User: A phenylalanine juts from a loop of Peptidase P60 from Bacillales, at the site where a nanobody is modelled to sit.

The target sequence is: MKKQLMIAFVCLLSMVFFTTKSQAASTYNPYSKKKQVTVIAKKYTGVPYRFGGTSTKGFDCSGYVGYVYNKVGKKLPRTASSMYTVSSIVKKPVPGDLVFFKNTYKKGISHVGIFMGNNSFISATSSKGVALVSLSNSYWKPKFAGSGSVIK

The starting nanobody is: QVQLVESGGGLVQPGGSLRLSCAASGFFSGFFRTGWYRQAPGKQRELVARFPAAGSPTYADSVKGRFTISGDNAKNTVYLQMNSLKPEDTAVYYCNAQLPPDGFYPRVRSYWGQGTQVTVSS

The predicted pose of the binder on its target:
């Protein structure tokens, strides 16, 4: 009679062991998404500039950023200024964050790129298409208007 | 290399109409600013019509109400519809297209076609 009760206790101990091995793994990783953005962004290096362009046939600055972010499931507004408005502004961007510039072809926010680290960004440029550019570049540096995250 | 090719010029009677076309080819397509200029013999090249990156087209006073600039970005083509033509509209007409500055070329780049002759005479 008492030996049958000990077999039941052994089964309960095995259930406890299964519950202690369960650890919640984070399924959300914003750095993984931003890293994916940088990988995708580089894929389109050299795609020609096209004002109003939103496809691999040619990009403008916000058309490019929107296309890249769409590949990671994030739909952005069409213009650089509207992307700025919906961004959470950050002082120190991480790779994949947006960088904004003002007073290029129009007054106000007028250009957007993707921060790539090492004081650099990638954007649709009129002379080289999609290309990596330094934030210290003499044209871009005085026009810098801030950085923003659209993934959080 | 960006190339612009004008077409649609010719001889027309006063009061007639012509449609000029400017086809763009090369590395860049879809310009942020386009325009038509003209040069009569012995005169400086003058702006006729401008298609800005944003906003409405602008026109020289001498052509307002008679000329219309338009574009087809899918075809990389800019048009000038010229109605009610006058002898003083006689000139070589040039297409201009511009690219915005960037970090590799920090100035506006302008490209010009070779021109197309428009002659308005009886």
């Amino acid at each position: 009679m008492k030996k049958q009760l000990m077999i039941a206790f052994v089964c309960l101990l095995s259930m406890v062991f299964f519950t202690t091995k369960s650890q919640a793994a984070s399924t959300y990783n914003p750095y993984s998404k931003k890293k994916q953005v940088t990988v995708i962004a580089k894929k389109y290096t050299g795609v020609p500039y096209r004002f109003g362009g939103t496809s691999t046939k040619g990009f403008d600055c916000s058309g490019y950023v929107g296309y890249v972010y769409n590949k990671v499931g994030k739909k952005l507004p069409r213009t650089a200024s509207s992307m700025y408005t919906v961004s959470s502004i950050v002082k120190k961007p991480v790779p994949g964050d947006l960088v904004f510039f003002k007073n290029t072809y129009k007054k106000g926010i007028s250009h957007v790129g993707i921060f790539m680290g090492n004081n650099s960004f990638i954007s649709a440029t009129s002379s080289k298409g999609v290309a990596l550019v330094s934030l210290s570049n003499s044209y871009w540096k005085p026009k810098f208007a801030g950085s923003g995250s659209v993934i959080k | 290399q960006v190339q612009l090719v004008e077409s649609g010029g010719g001889l027309v009677q006063p009061g007639g109409s012509l449609r000029l076309s400017c086809a763009a080819s090369g590395f860049f397509s879809g310009f942020f600013r386009t325009g038509w200029y003209r040069q009569a013999p012995g005169k400086q090249r003058e702006l006729v019509a401008r298609f800005p990156a944003a906003g409405s087209p602008t026109y020289a006073d001498s052509v307002k109400g008679r000329f219309t600039i338009s574009g087809d970005n899918a075809k990389n083509t800019v048009y000038l519809q010229m109605n009610s033509l006058k002898p003083e509209d006689t000139a070589v007409y040039y297409c201009n297209a511009q690219l915005p500055p960037d970090g590799f070329y920090p100035r506006v780049r302008s490209y010009w076609g070779q021109g197309t002759q428009v002659t308005v005479s009886s």

How do they meet, numbering each chain sequentially?

Expert: Target F51 and Y105 lie against binder F32 in CDR1 and A53 in CDR2. In CDR3, P100 meets target Y49 and S126, P101 and P106 rest on target Y139, and D102 hydrogen-bonds to target S126 and S127. All structures and outcomes here are computed predictions, with nothing measured in a lab.

User: What does A53W/L99Y do?

Expert: Predicted affinity is about unchanged, so the start remains the running best. Binder A53 sits against target F51 and Y105, whereas the larger tryptophan only grazes Y105. In CDR3, Y99 loses leucine's faint touch on target S126, and P100 leaves target Y49. The added rings find no surface to settle on.

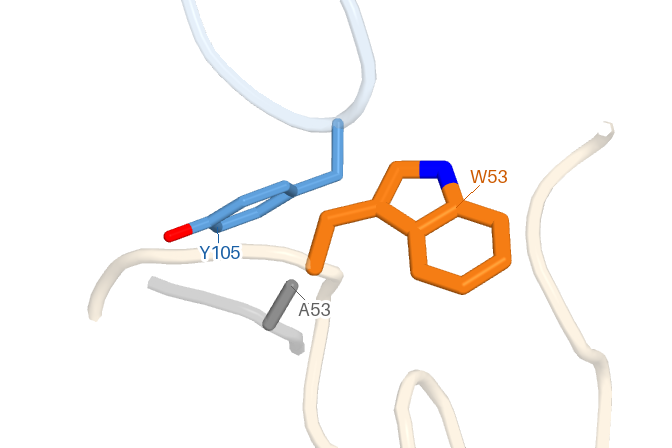
A53W near target Y105, with the old binder laid onto the new pose, the old side chain gray, the new orange and target residues blue. In every panel, a dashed line is a polar contact in that particular model; some don't hold up in repeat predictions, and the text doesn't count them.

User: And F28I/F31N/L99Q?

Expert: This design is predicted to bind more weakly. Binder I28 reaches target P48, and N31 and Q99 both hydrogen-bond to the target S126 backbone. However, binder F32 leaves target F51 and Y105, and framework N73 loses its bond to target R50. Those losses may outweigh the new polar contacts.

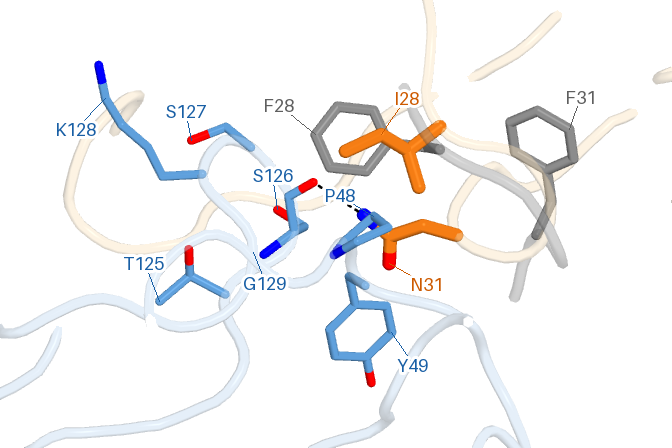
F28I/F31N with target P48, Y49 and S126.

User: What about S29H/G103I?

Expert: Predicted affinity decreases sharply, and the nanobody cannot be placed reliably. Beforehand, S29 in CDR1 skims target Y49, R50 and F51, while the backbone of G103 in CDR3 hydrogen-bonds to target N137. Either small residue may occupy a spot with little room for bulk.

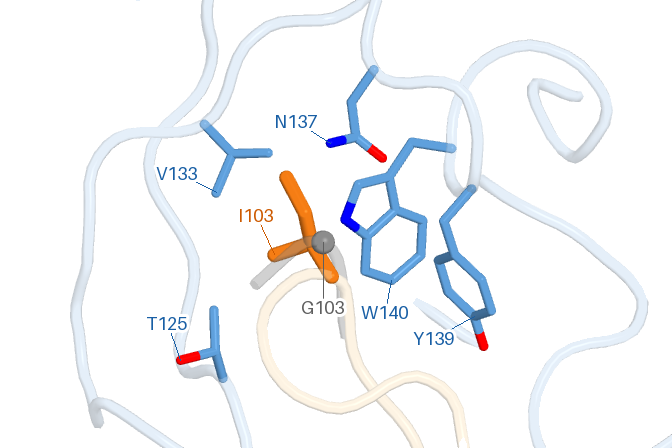
G103I with target N137, Y139 and W140.

User: How does F27S/S29T fare?

Expert: It is predicted to bind about as tightly as the start, which stays. In CDR1, S27 gives up phenylalanine's contact with target P48 and K128, while T29 meets target Y49 and forms a backbone hydrogen bond with target F51. Loss and gain may cancel, or both may matter little.

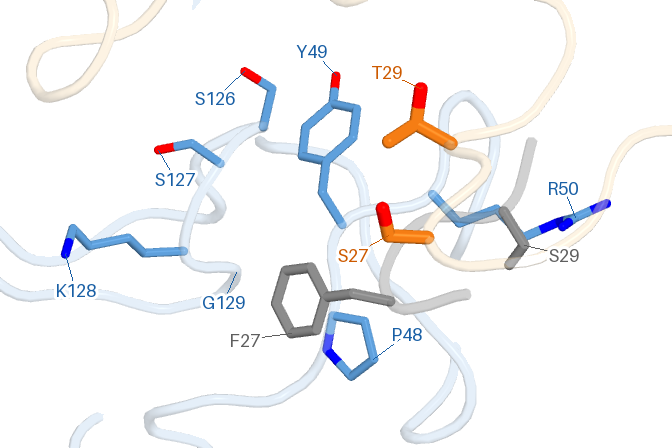
F27S/S29T with target P48, Y49 and K128.

User: What happens with F27Y/G30D?

Expert: Much weaker binding is predicted, with no dependable pose. Tyrosine only adds a hydroxyl to the ring lying on target P48 and K128. G30D seems the harsher substitution, adding charge and restricting the CDR1 backbone beside target R50 and F51, but the two effects cannot be separated.

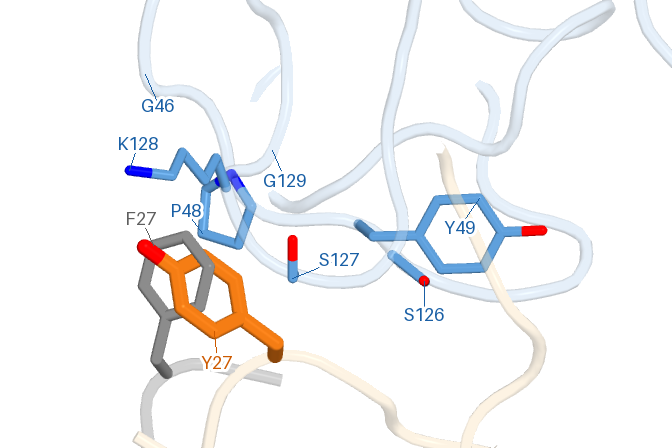
F27Y with target P48 and K128.

User: And S29V/G103T?

Expert: Predicted affinity falls steeply, and the binder's placement is uncertain. Valine is about the size of the threonine tolerated at binder position 29, so suspicion falls on losing G103, whose flexibility may permit its backbone bond to target N137.

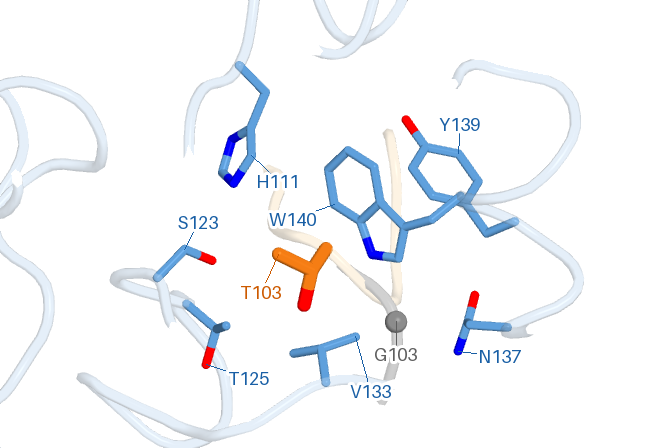
G103T with target T125, N137 and W140.

User: What does F28I/P52R/Y105L do?

Expert: The nanobody is predicted to bind more weakly. Neither I28 in CDR1 nor R52 in CDR2 holds a lasting contact. In CDR3, L105 settles on target S127 and D102 gains a bond to target W140, but P100, P106 and R109 lose their packing against target Y49, Y139 and S127, respectively. The loop may sit less snugly overall.

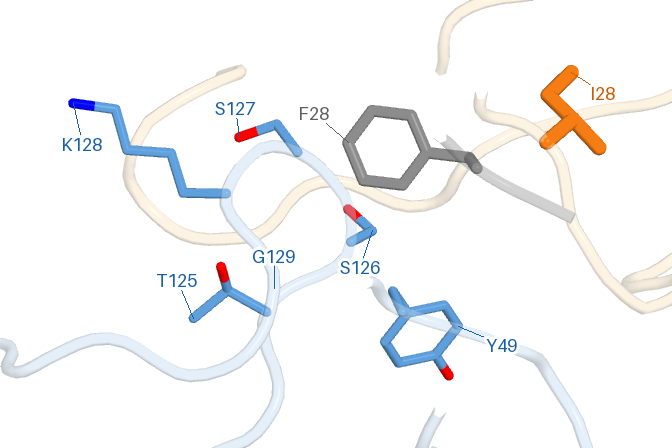
F28I with target Y49 and the T125 to G129 stretch.

User: How about L99I/Y105D/P106L, all in CDR3?

Expert: Predicted affinity decreases. Binder I99 and D105 stay at the fringe of target S126 and S127, and L106 takes over proline's place on target Y139. Binder D102 gains contacts with target S127 and W140, while P100 loses target Y49. That loss also occurs with the neutral A53W/L99Y, so the contacts offer no clear explanation.

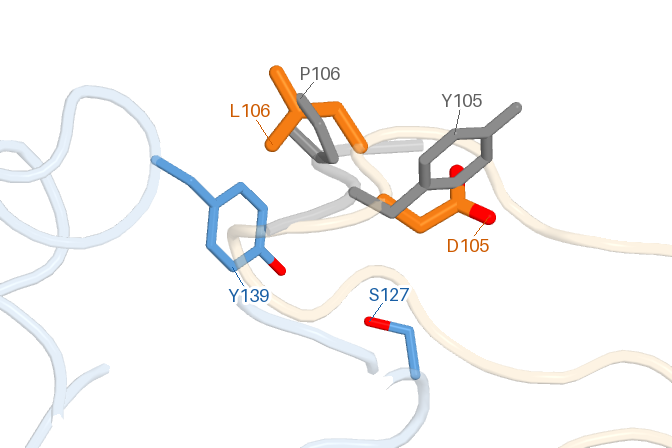
Y105D/P106L with target S127 and Y139.

User: What comes of F27R/F31K?

Expert: This design is predicted to bind far more tightly and becomes the running best. Where binder F31 only brushes target F51, K31 forms a backbone-to-backbone hydrogen bond with it. Binder R27 lets go of target P48 and K128, the S29 backbone bonds to target R50, and R33 replaces F32 against target F51 and Y105. CDR1 appears to reseat itself, with neither new charge forming a salt bridge. Either substitution could be responsible.

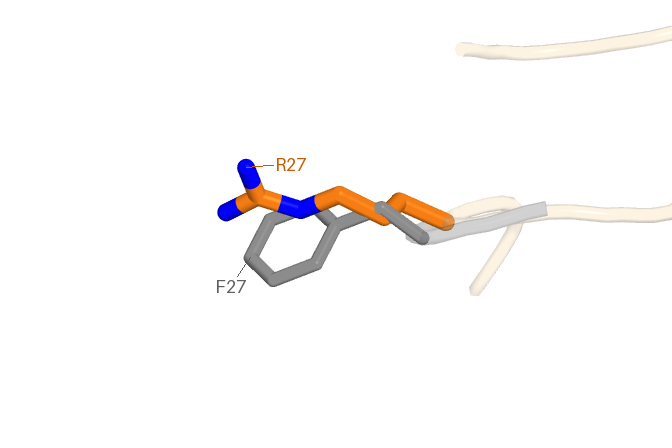
F27R, with the old binder laid onto the new pose and no target residue near enough to draw.

User: And R33M/P52R/F104L on that background?

Expert: Predicted affinity increases, and all three are carried forward. Binder M33 keeps arginine's contact with target F51, while target Y105 now meets binder V108. Binder R52, like the proline, only grazes target F51. In CDR3, L104 retains just target S127 from phenylalanine's broad footprint, and G103 loses its bond to target N137. An uncharged methionine may suit the aromatic surface better, though its effect is not isolated.

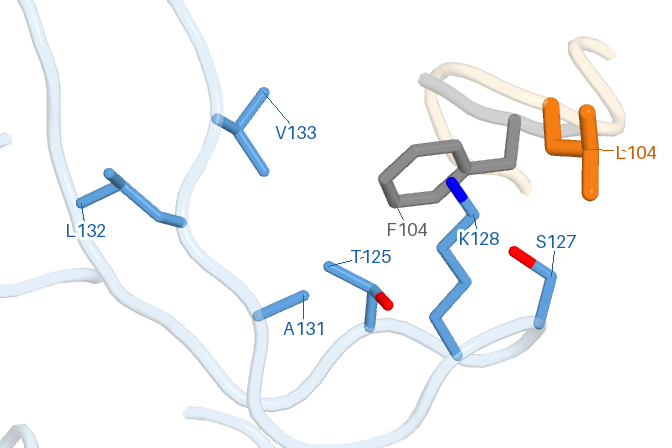
F104L with target T125, S127, K128 and V133.

User: What about F32V/V108D?

Expert: Predicted binding is far weaker than for the running best, and no reliable pose emerges. Binder V108 lies on the ring of target Y105, where a carboxylate would probably be costly to bury. Binder F32 now hardly reaches target F51, but might support the shape of CDR1.

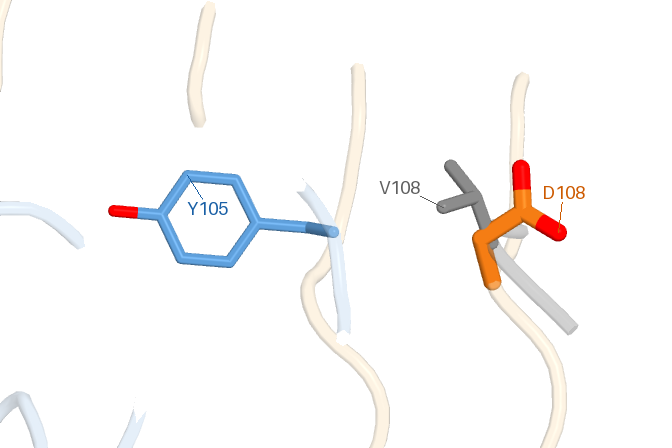
V108D beside target Y105, with the variant laid onto the earlier design's pose.

User: How does R52L/P100I fare?

Expert: Predicted affinity decreases greatly. Binder L52 stays marginal, and I100 keeps proline's contacts while adding target F51. Yet binder K31 loses its backbone bond to target F51, and L99 comes away from target Y49 and S126. Proline's rigidity may organize the interface in a way that extra packing cannot replace, although R52L could contribute.

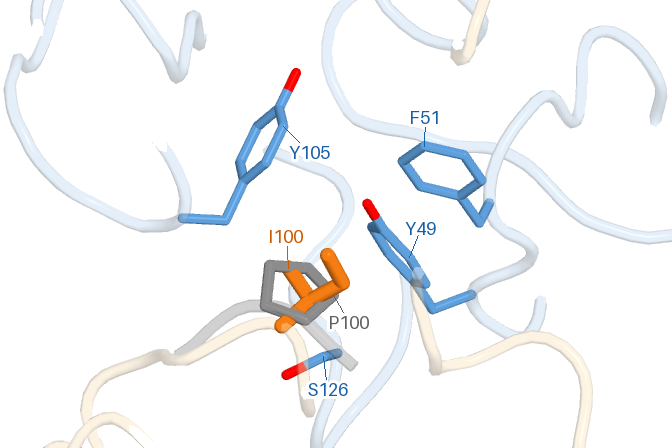
P100I with target Y49, F51, Y105 and S126.

User: What does G30L/F32A do?

Expert: The design is predicted to bind much more weakly and has no trustworthy placement. Both original CDR1 residues touch target F51 only lightly, so their role may be structural, with glycine allowing a turn and phenylalanine bracing the loop.

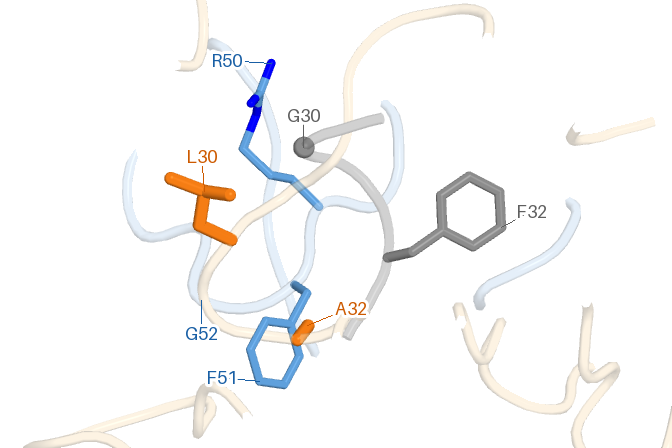
G30L/F32A near target R50, F51 and G52, with the variant laid onto the earlier design's pose.

User: And P101L/D102S?

Expert: A large decrease in affinity is predicted, along with a different pose. Binder P101 nestles among target T104, Y105 and Y139, and D102 hydrogen-bonds to both the backbone and side chains of target S126 and S127. Neither replacement keeps a stable contact. Serine, shorter and neutral, probably cannot reproduce the carboxylate's network.

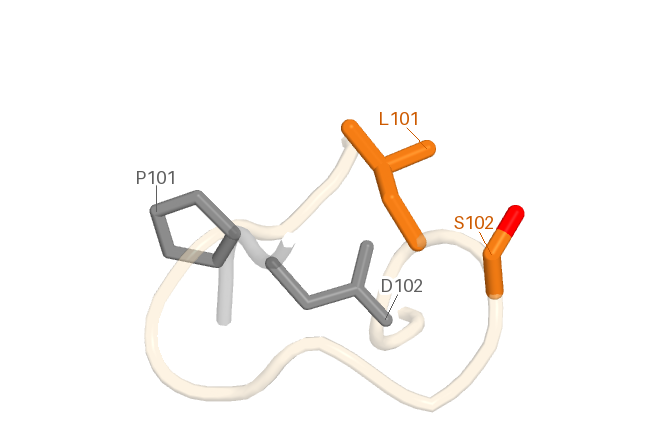
P101L/D102S, with the old binder laid onto the new pose and no target residue within drawing range.

User: What happens with K31D/M33I?

Expert: Far weaker binding is predicted, with the pose left unresolved. In the running best, both CDR1 positions engage target F51. Reversing the charge at 31 or introducing a branched side chain at 33 might disturb that fit.

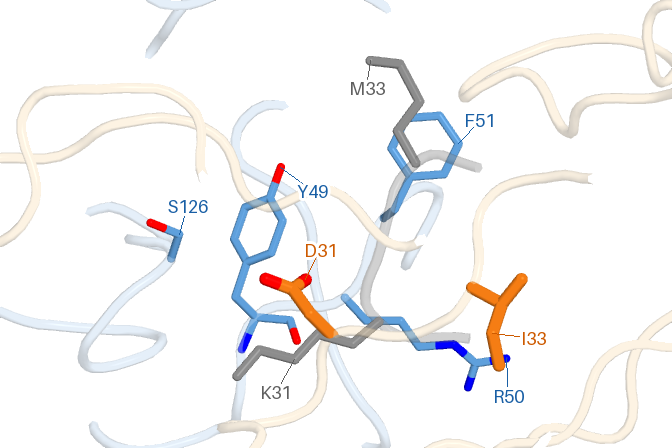
K31D/M33I with target Y49, R50, F51 and S126.

User: Which design is best overall?

Expert: The one carrying F27R/F31K/R33M/P52R/F104L, which has a confidently modelled interface and is predicted to bind far more tightly than the start.

Its sequence is: QVQLVESGGGLVQPGGSLRLSCAASGRFSGKFMTGWYRQAPGKQRELVARFRAAGSPTYADSVKGRFTISGDNAKNTVYLQMNSLKPEDTAVYYCNAQLPPDGLYPRVRSYWGQGTQVTVSS

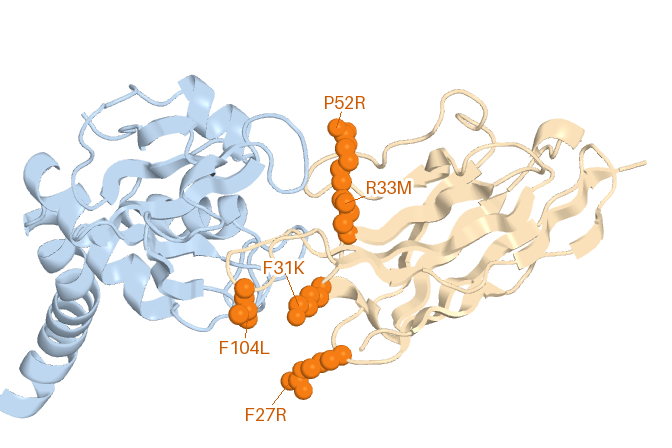
The whole final complex, with the target pale blue, the binder pale orange and side chains that differ from the start as orange spheres.

User: So what does this target want from a binder?

Expert: The predictions favor nonpolar side chains against its aromatic residues: binder M33 and A53 on target F51, L99 and P100 on target Y49, P100, P101 and V108 on target Y105, and P101 and P106 on target Y139. They also favor two polar anchors, the binder K31 backbone paired with that of target F51, and an aspartate at binder 102 gripping target S126 and S127. Phenylalanines at binder 27, 31 and 104 appear dispensable.

They disfavor designs that replace binder G30 or G103, shrink F32, remove the CDR3 prolines or D102, or put aspartate at 31 or 108. Because these substitutions all come in combinations, each preference is an inference, but together they suggest that preserving loop shape matters more here than adding contacts.